Reshaping a minibinder for ribosome maturation factor RimM

The binder covers a patch of strands and neighbouring loops on RimM from an Acidiferrobacteraceae bacterium, with a helix at one edge. This surface mixes aromatic rings and small residues with acidic and basic side chains. The binder, a helical protein of 67 residues, meets it mainly through helices 1 and 3.

Target sequence: MAKNIYSSLGSEGHNRGAFDAPIILGEISGLFGVRGEVRVFDYSRKRGDILKYDPWLIERDGKWNETSVRNSRHHQETLVVHLEGFDDRDLSRTLIGTKVAIKQSQLPKLNDGEFYWHELEGLAVINDNGHEFGTIEKFIETGANDVFVVRGEKERLIPYTKDVVIEVDFRRNLVLVKWELDY

Starting binder: DDEEDERLFDEFDELMKQLREAGEKLKEGKGSPEEFMKIYEEAEEVAKKILPNVVEYVKFVAKKLMQ

Modelled complex:
């Protein structure tokens, strides 16, 4: 099963680097109170999911720095968090507009045969006869099964199910499927 | 400025509550698309005063409400 943790808002601007690339899940948008707490918009697919992670990464001058979340809570449309080392409103004001991320290594491990959508994007899709359909462009959520969109000579929609997806091979950057060429 | 920021967030929170309520009414066939769009536009205007990405947040929420 493929899992989506990105909202359309935050994740697409990230360059997928080699080593433990950040997954952008939110943005610091304002101050709260007088002790340095900040308001954070959580752009993750399910509101509040960003709170499951510690440490966070905050982006400053194009670089990602780890920060610990000392406490947090929901507050209307935002989260209110106290980031370690940011105990003063003037210091925390410098964070407004910065992005909040986590490392890919912080994602929960999934069951065998389950992958995050971002891991599968860009992989080649080949059937068991060796026909290459193209590369995975994106996923579409449906009520029953996720469908991945394969961009190649023509666009194909392939269901992400155990009956169709045979193997995901990251060494060869491919997904092996049981899918007919003329579908 | 801090007082203005608190006022902006309070206004934003209220508009988003109204937007969610209007969206739920539309799903039930009880609401007005014109009312929803008016609230959406007001929320966008307040969002612009906070940060550009807050505008994108409003668009994201509105899209989900219309699904």

All structures and binding outcomes here are computational estimates, not measurements. Each mutant carries one swap in the binder and is compared with the current lead, the best design so far, which at first is the starting binder.

Is the D13K mutant predicted to be a poorer binder than the current lead? Yes, far poorer. On binder helix 1, D13 rests against target Q76 and hydrogen-bonds to the backbone of target E77. With lysine, no reliable binding arrangement emerges. Lysine cannot accept a hydrogen bond as aspartate does, and its positive charge may be unwelcome near target R39.

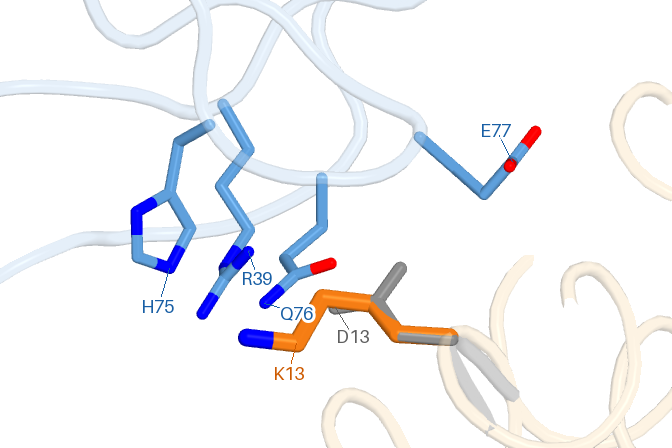
D13K overlaid on the lead's pose, with the old side chain gray, the new one orange, and target R39, H75, Q76 and E77 blue. Dashes in these pictures mark polar contacts in a single prediction; the text goes by what most predictions agree on, which may be fewer bonds.

How should F9E rank against the current lead in predicted binding? Far below it. The ring of F9, on binder helix 1, lies across target S29, G30, R39 and F41, whereas the mutant cannot be placed with confidence. Small serine and glycine residues leave room for a broad side chain, and glutamate probably covers that space poorly while bringing a charge that is costly to bury.

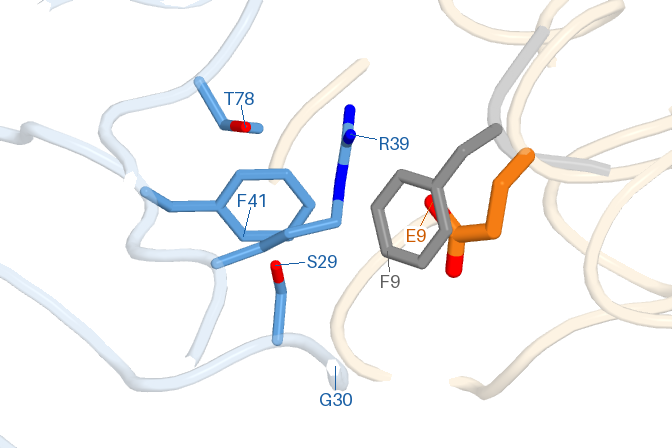
F9E beside target S29, G30, R39 and F41.

In which direction, if any, does D2W move predicted binding? There is no clear change, and the swap is not kept. Near the start of binder helix 1, D2 forms salt bridges with target R89 and R93. Tryptophan gives these up but leans against target V34 and R89. The binder also shifts, gaining some contacts and losing others, including the hydrogen bond from its D13. Gains and losses may roughly cancel.

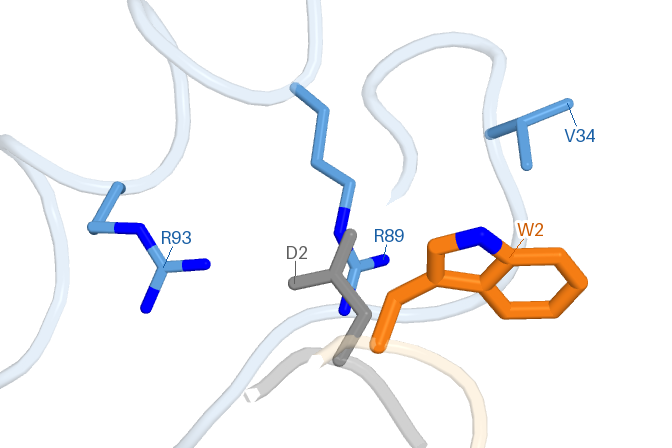
D2W with target V34, R89 and R93.

Is the F12R mutant expected to be a stronger binder? No, a much weaker one. F12 on binder helix 1 sits against target F41 and E77, and with arginine the complex has no dependable structure. Although arginine could in principle pair with the glutamate, the result suggests that a nonpolar ring beside target F41 matters more.

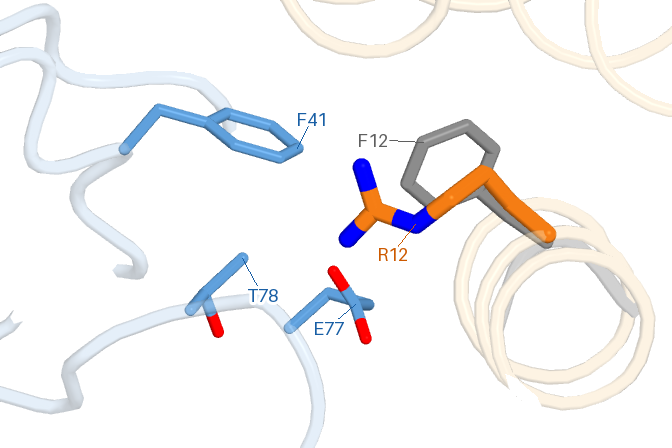
F12R overlaid on the lead's pose, with target F41, E77 and T78.

Should F9V go forward into affinity maturation? No, it is predicted to undermine binding severely. Valine keeps binder position 9 hydrophobic, yet the mutant finds no convincing fit. Its short, branched side chain probably cannot span target S29, G30, R39 and F41 as phenylalanine does, so hydrophobic character alone seems insufficient.

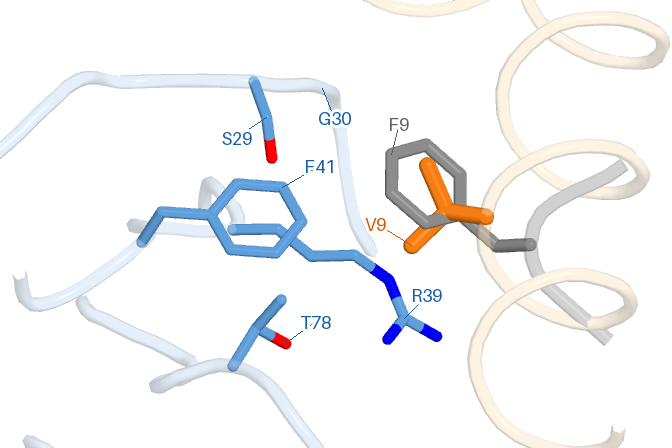
F9V among target S29, G30, R39 and F41.

Does V54L make a poorer binder than the current lead? Yes, predicted binding falls sharply. V54 on binder helix 3 touches target F41, the same ring that binder F9 and F12 meet. The leucine mutant has no trustworthy placement. Leucine is only one carbon larger but branches differently, which may be enough to disturb a snug hydrophobic cluster.

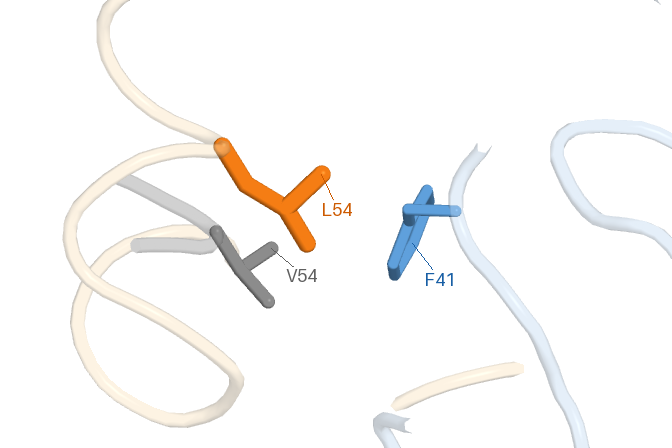
V54L next to target F41.

Where should N53H rank relative to the current lead? Below it in predicted binding. N53 on binder helix 3 hydrogen-bonds to target E27 and lies against target Y43. Histidine still touches E27 but loses both the hydrogen bond and the tyrosine contact, while binder L51 parts from target G97. The small amide appears better shaped for this polar spot than the ring.

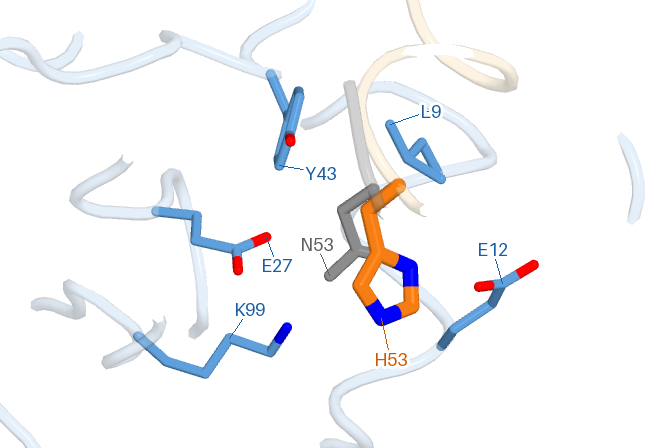
N53H with target L9, E27, Y43 and K99.

Which way, if at all, does F9K shift predicted binding? Steeply downward. The binder loses the ring that covers target S29, G30, R39 and F41, and no credible complex results. Lysine has length but no flat face, and it may also be repelled by R39. Neither charge tried at this position substitutes for phenylalanine.

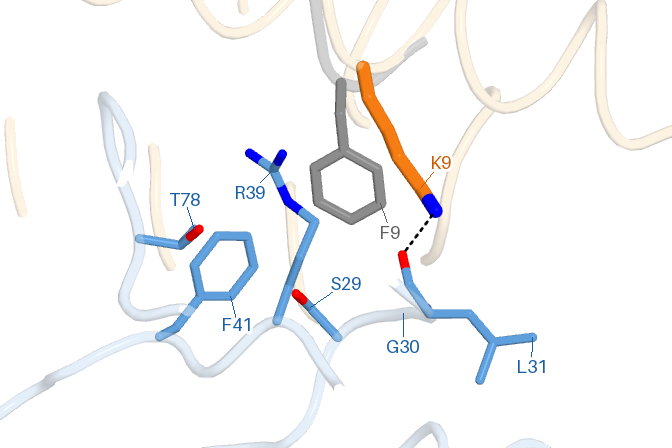
F9K near target S29, G30, L31, R39 and F41.

Is the F12Y mutant a stronger binder? No, it is predicted to be far weaker. Tyrosine adds only a hydroxyl to the binder ring that meets target F41 and E77, yet the binding arrangement becomes uncertain. The hydroxyl may lack room or a suitable partner. Together with F12R, this points to a site intolerant of added polarity or reach.

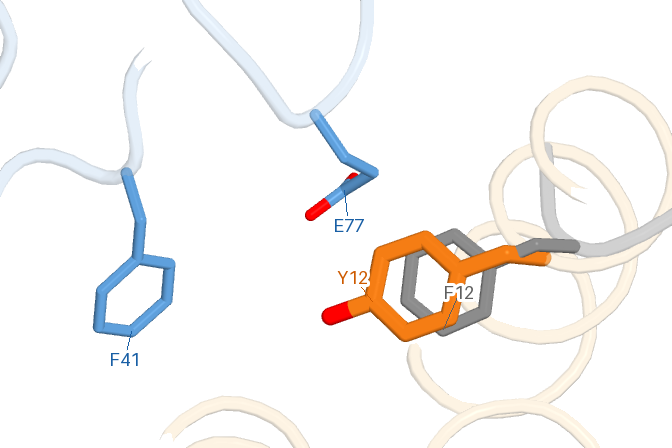
F12Y beside target F41 and E77.

Does D13M belong in an affinity-maturation round? No, it seems to do great harm to modelled binding. The mutant has no well-defined position on the target. Methionine is uncharged, so repulsion alone cannot account for the losses at binder position 13. More likely, neither methionine nor lysine replaces the short aspartate that fits beside target Q76 and bonds to the backbone of target E77.

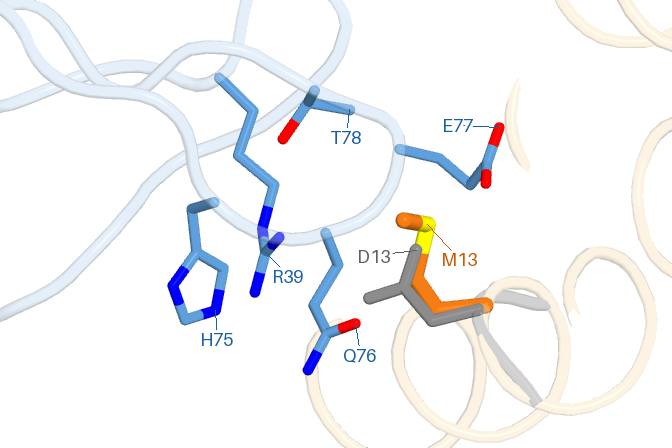
D13M overlaid on the lead's pose, with target R39, Q76 and E77.

Is the F60H mutant a poorer binder than the current lead? No, it is predicted to be equivalent, and the lead stands. F60 on binder helix 3 rests on target loop residues S7 and L9. Histidine instead touches target S8 and hydrogen-bonds to it. This loop apparently accepts either ring, with a polar interaction making up for lost nonpolar contact.

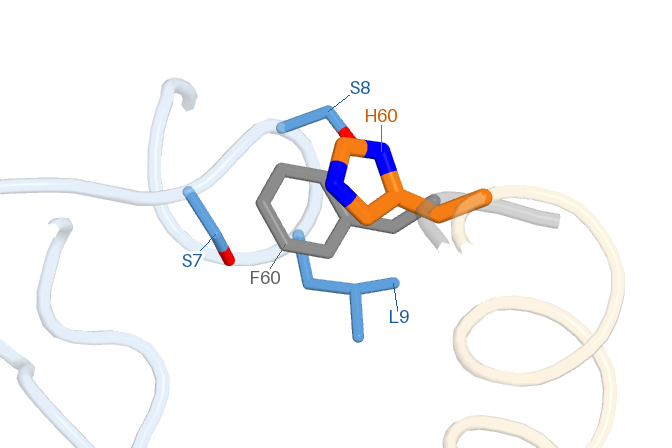
F60H with target S7, S8 and L9.

How does N53K rank against the current lead in computed binding? Far below it. Lysine might seem a natural partner for target E27, but replacing the binder asparagine that bonds to E27 and touches target Y43 leaves no reliable complex. As with histidine, the larger side chain may have unsuitable geometry, and nearby target K99 could oppose its charge.

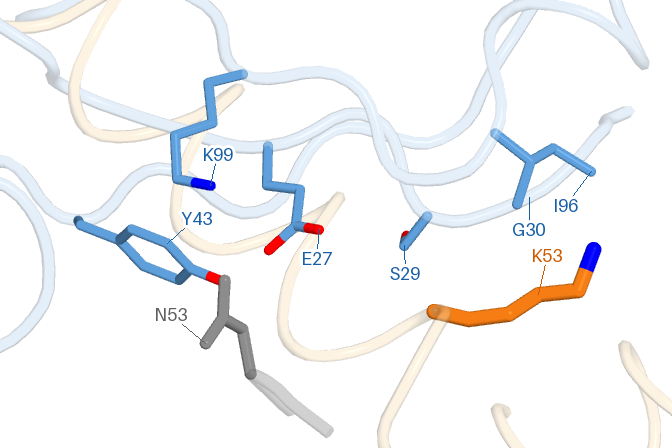
N53K overlaid on the lead's pose, with target E27, Y43, I96 and K99.

What is the direction of any predicted change in binding with K64R? Upward, and this mutant becomes the current lead. Near the end of binder helix 3, K64 only grazes target R45. Arginine settles against R45 and hydrogen-bonds to the backbone of target S44 and R45. The charge is unchanged, so the gain plausibly comes from arginine's broad hydrogen-bonding tip. Elsewhere, binder R20 gains contact with target R47 and binder F60 with target Y43, while binder L51 leaves target S29 and G97.

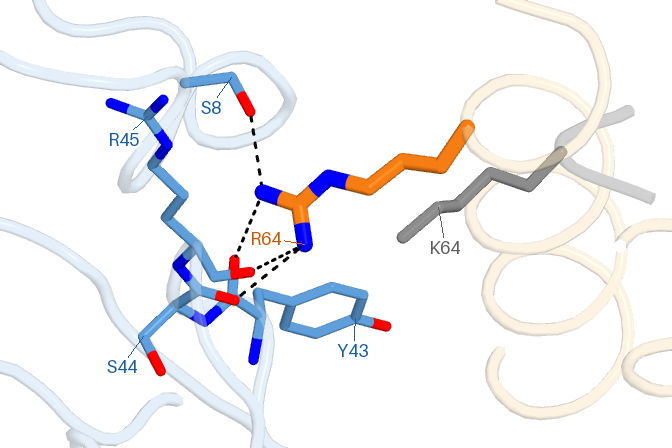
K64R alongside target S8, Y43, S44 and R45.

Does adding R20K give a stronger binder? No, a weaker one is predicted. R20 on binder helix 1 forms a salt bridge with target E77 and lies against target R47 despite their like charges. Lysine keeps the bridge but loses the R47 contact, and the binder shifts. Some contacts return, but binder R64 loses its bond to target S44, and binder Y57 and F60 lose packing against target E77 and Y43, respectively. Arginine may therefore help hold the whole binder in position.

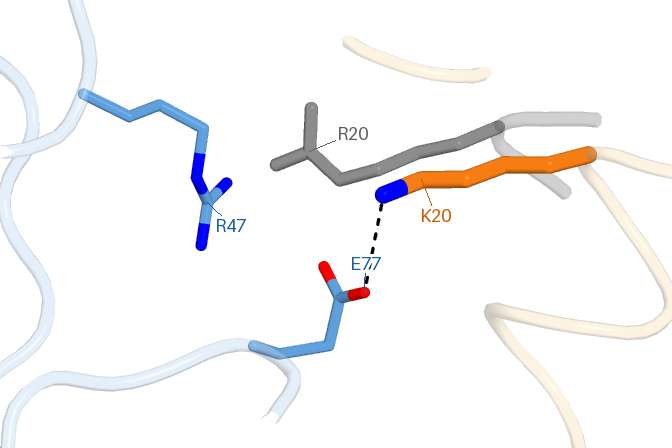
R20K with target R47 and E77.

Should F9W go forward into affinity maturation? Yes, it is predicted to boost binding, and it joins K64R in the current lead. In the K64R design, binder F9 reaches only target G30 and R39. Tryptophan keeps those contacts and also covers target S29 and F41. Its larger flat surface seems to fill this patch in a way that glutamate, valine and lysine cannot.

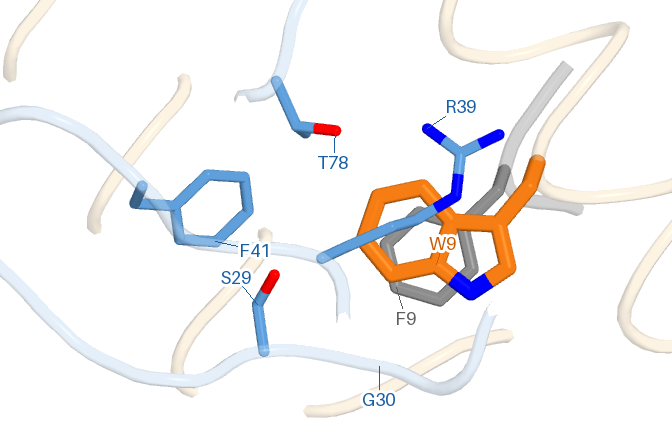
F9W beside target S29, G30, R39 and F41.

Is the D13N mutant expected to bind more poorly than the current lead? Yes, so aspartate stays. In this lead, binder D13 forms a salt bridge with target R39 as well as touching target Q76 and bonding to the backbone of target E77. Asparagine touches and hydrogen-bonds to Q76 but loses the other interactions. Since the side chains are similar in size, the carboxylate itself appears important, consistent with D13K and D13M.

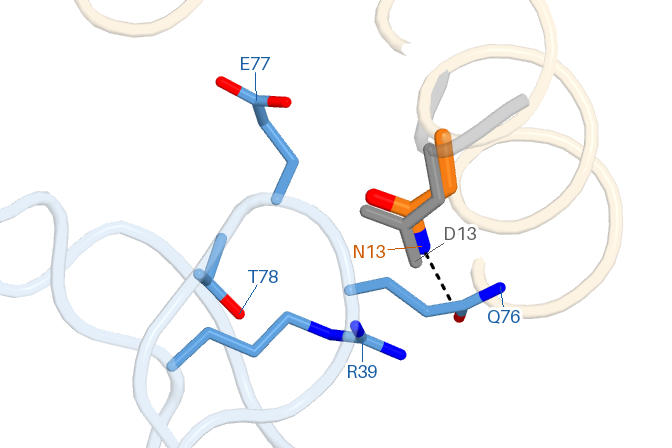
D13N among target R39, Q76, E77 and T78.

Where does W9Y rank against the current lead in predicted binding? Below it, so tryptophan stays. Tyrosine at binder position 9 hydrogen-bonds to the side chain and backbone of target S29 and still meets target R39, but it no longer covers target G30 and F41. The new bonds apparently do not repay the loss of broad aromatic contact.

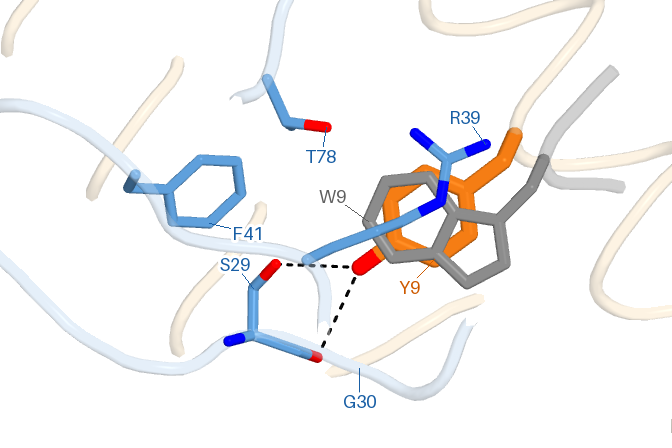
W9Y with target S29, G30, R39 and F41.

In which direction, if any, does K63P move predicted binding? Neither way appreciably, and the swap is not kept. At position 63 of binder helix 3, neither lysine nor proline makes lasting contact with the target, though binder W9 picks up a contact with target T78. Proline usually disrupts helices, and the contacts do not explain its tolerance here. Being near the chain's end may limit the damage.

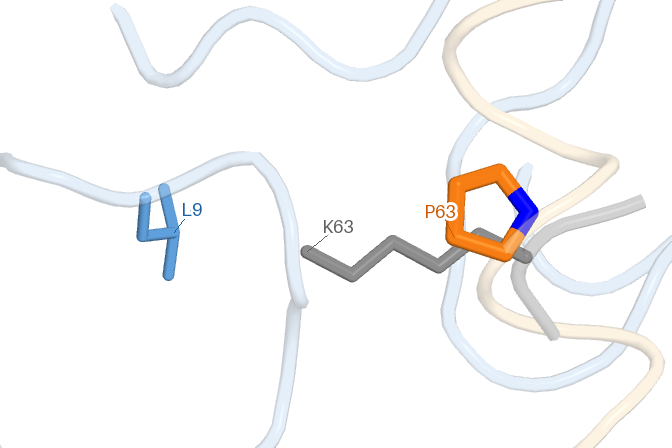
K63P shown with target L9.

The best design overall carries F9W and K64R. It is predicted to bind far better than the starting binder, and its interface is modelled with confidence.

Final binder: DDEEDERLWDEFDELMKQLREAGEKLKEGKGSPEEFMKIYEEAEEVAKKILPNVVEYVKFVAKRLMQ

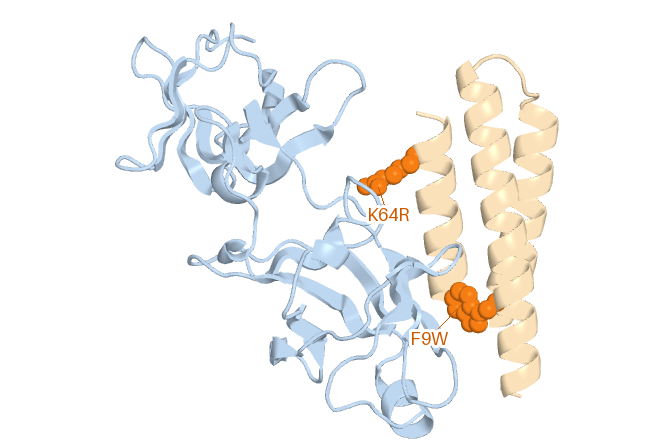
The whole final complex, with the target pale blue, the binder pale orange, and the changed side chains W9 and R64 as orange spheres.

On this surface of RimM, the predictions favor a closely fitted hydrophobic cluster around target F41. Binder position 9 does best with a broad aromatic side chain, tryptophan, that also spreads over target S29, G30 and R39. Binder position 12 prefers phenylalanine to tyrosine or arginine, and position 54 prefers valine to leucine. Binder Y57 also meets this cluster and binder M16 touches target E77, though neither is tested by a swap.

Around that centre, the predictions favor specific polar groups on the binder: aspartate at 13 for target R39 and the E77 backbone, asparagine at 53 for target E27, arginine at 20 for target E77 and R47, and arginine at 64 for the backbone of target S44 and R45. Binder positions 2, 60 and 63 each tolerate the one swap tried. The changes to avoid are small or charged residues at 9, extra bulk or polarity at 12, larger side chains at 53 and 54, and loss of the carboxylate at 13. Even swaps that look conservative, such as arginine to lysine at 20, can cost predicted binding.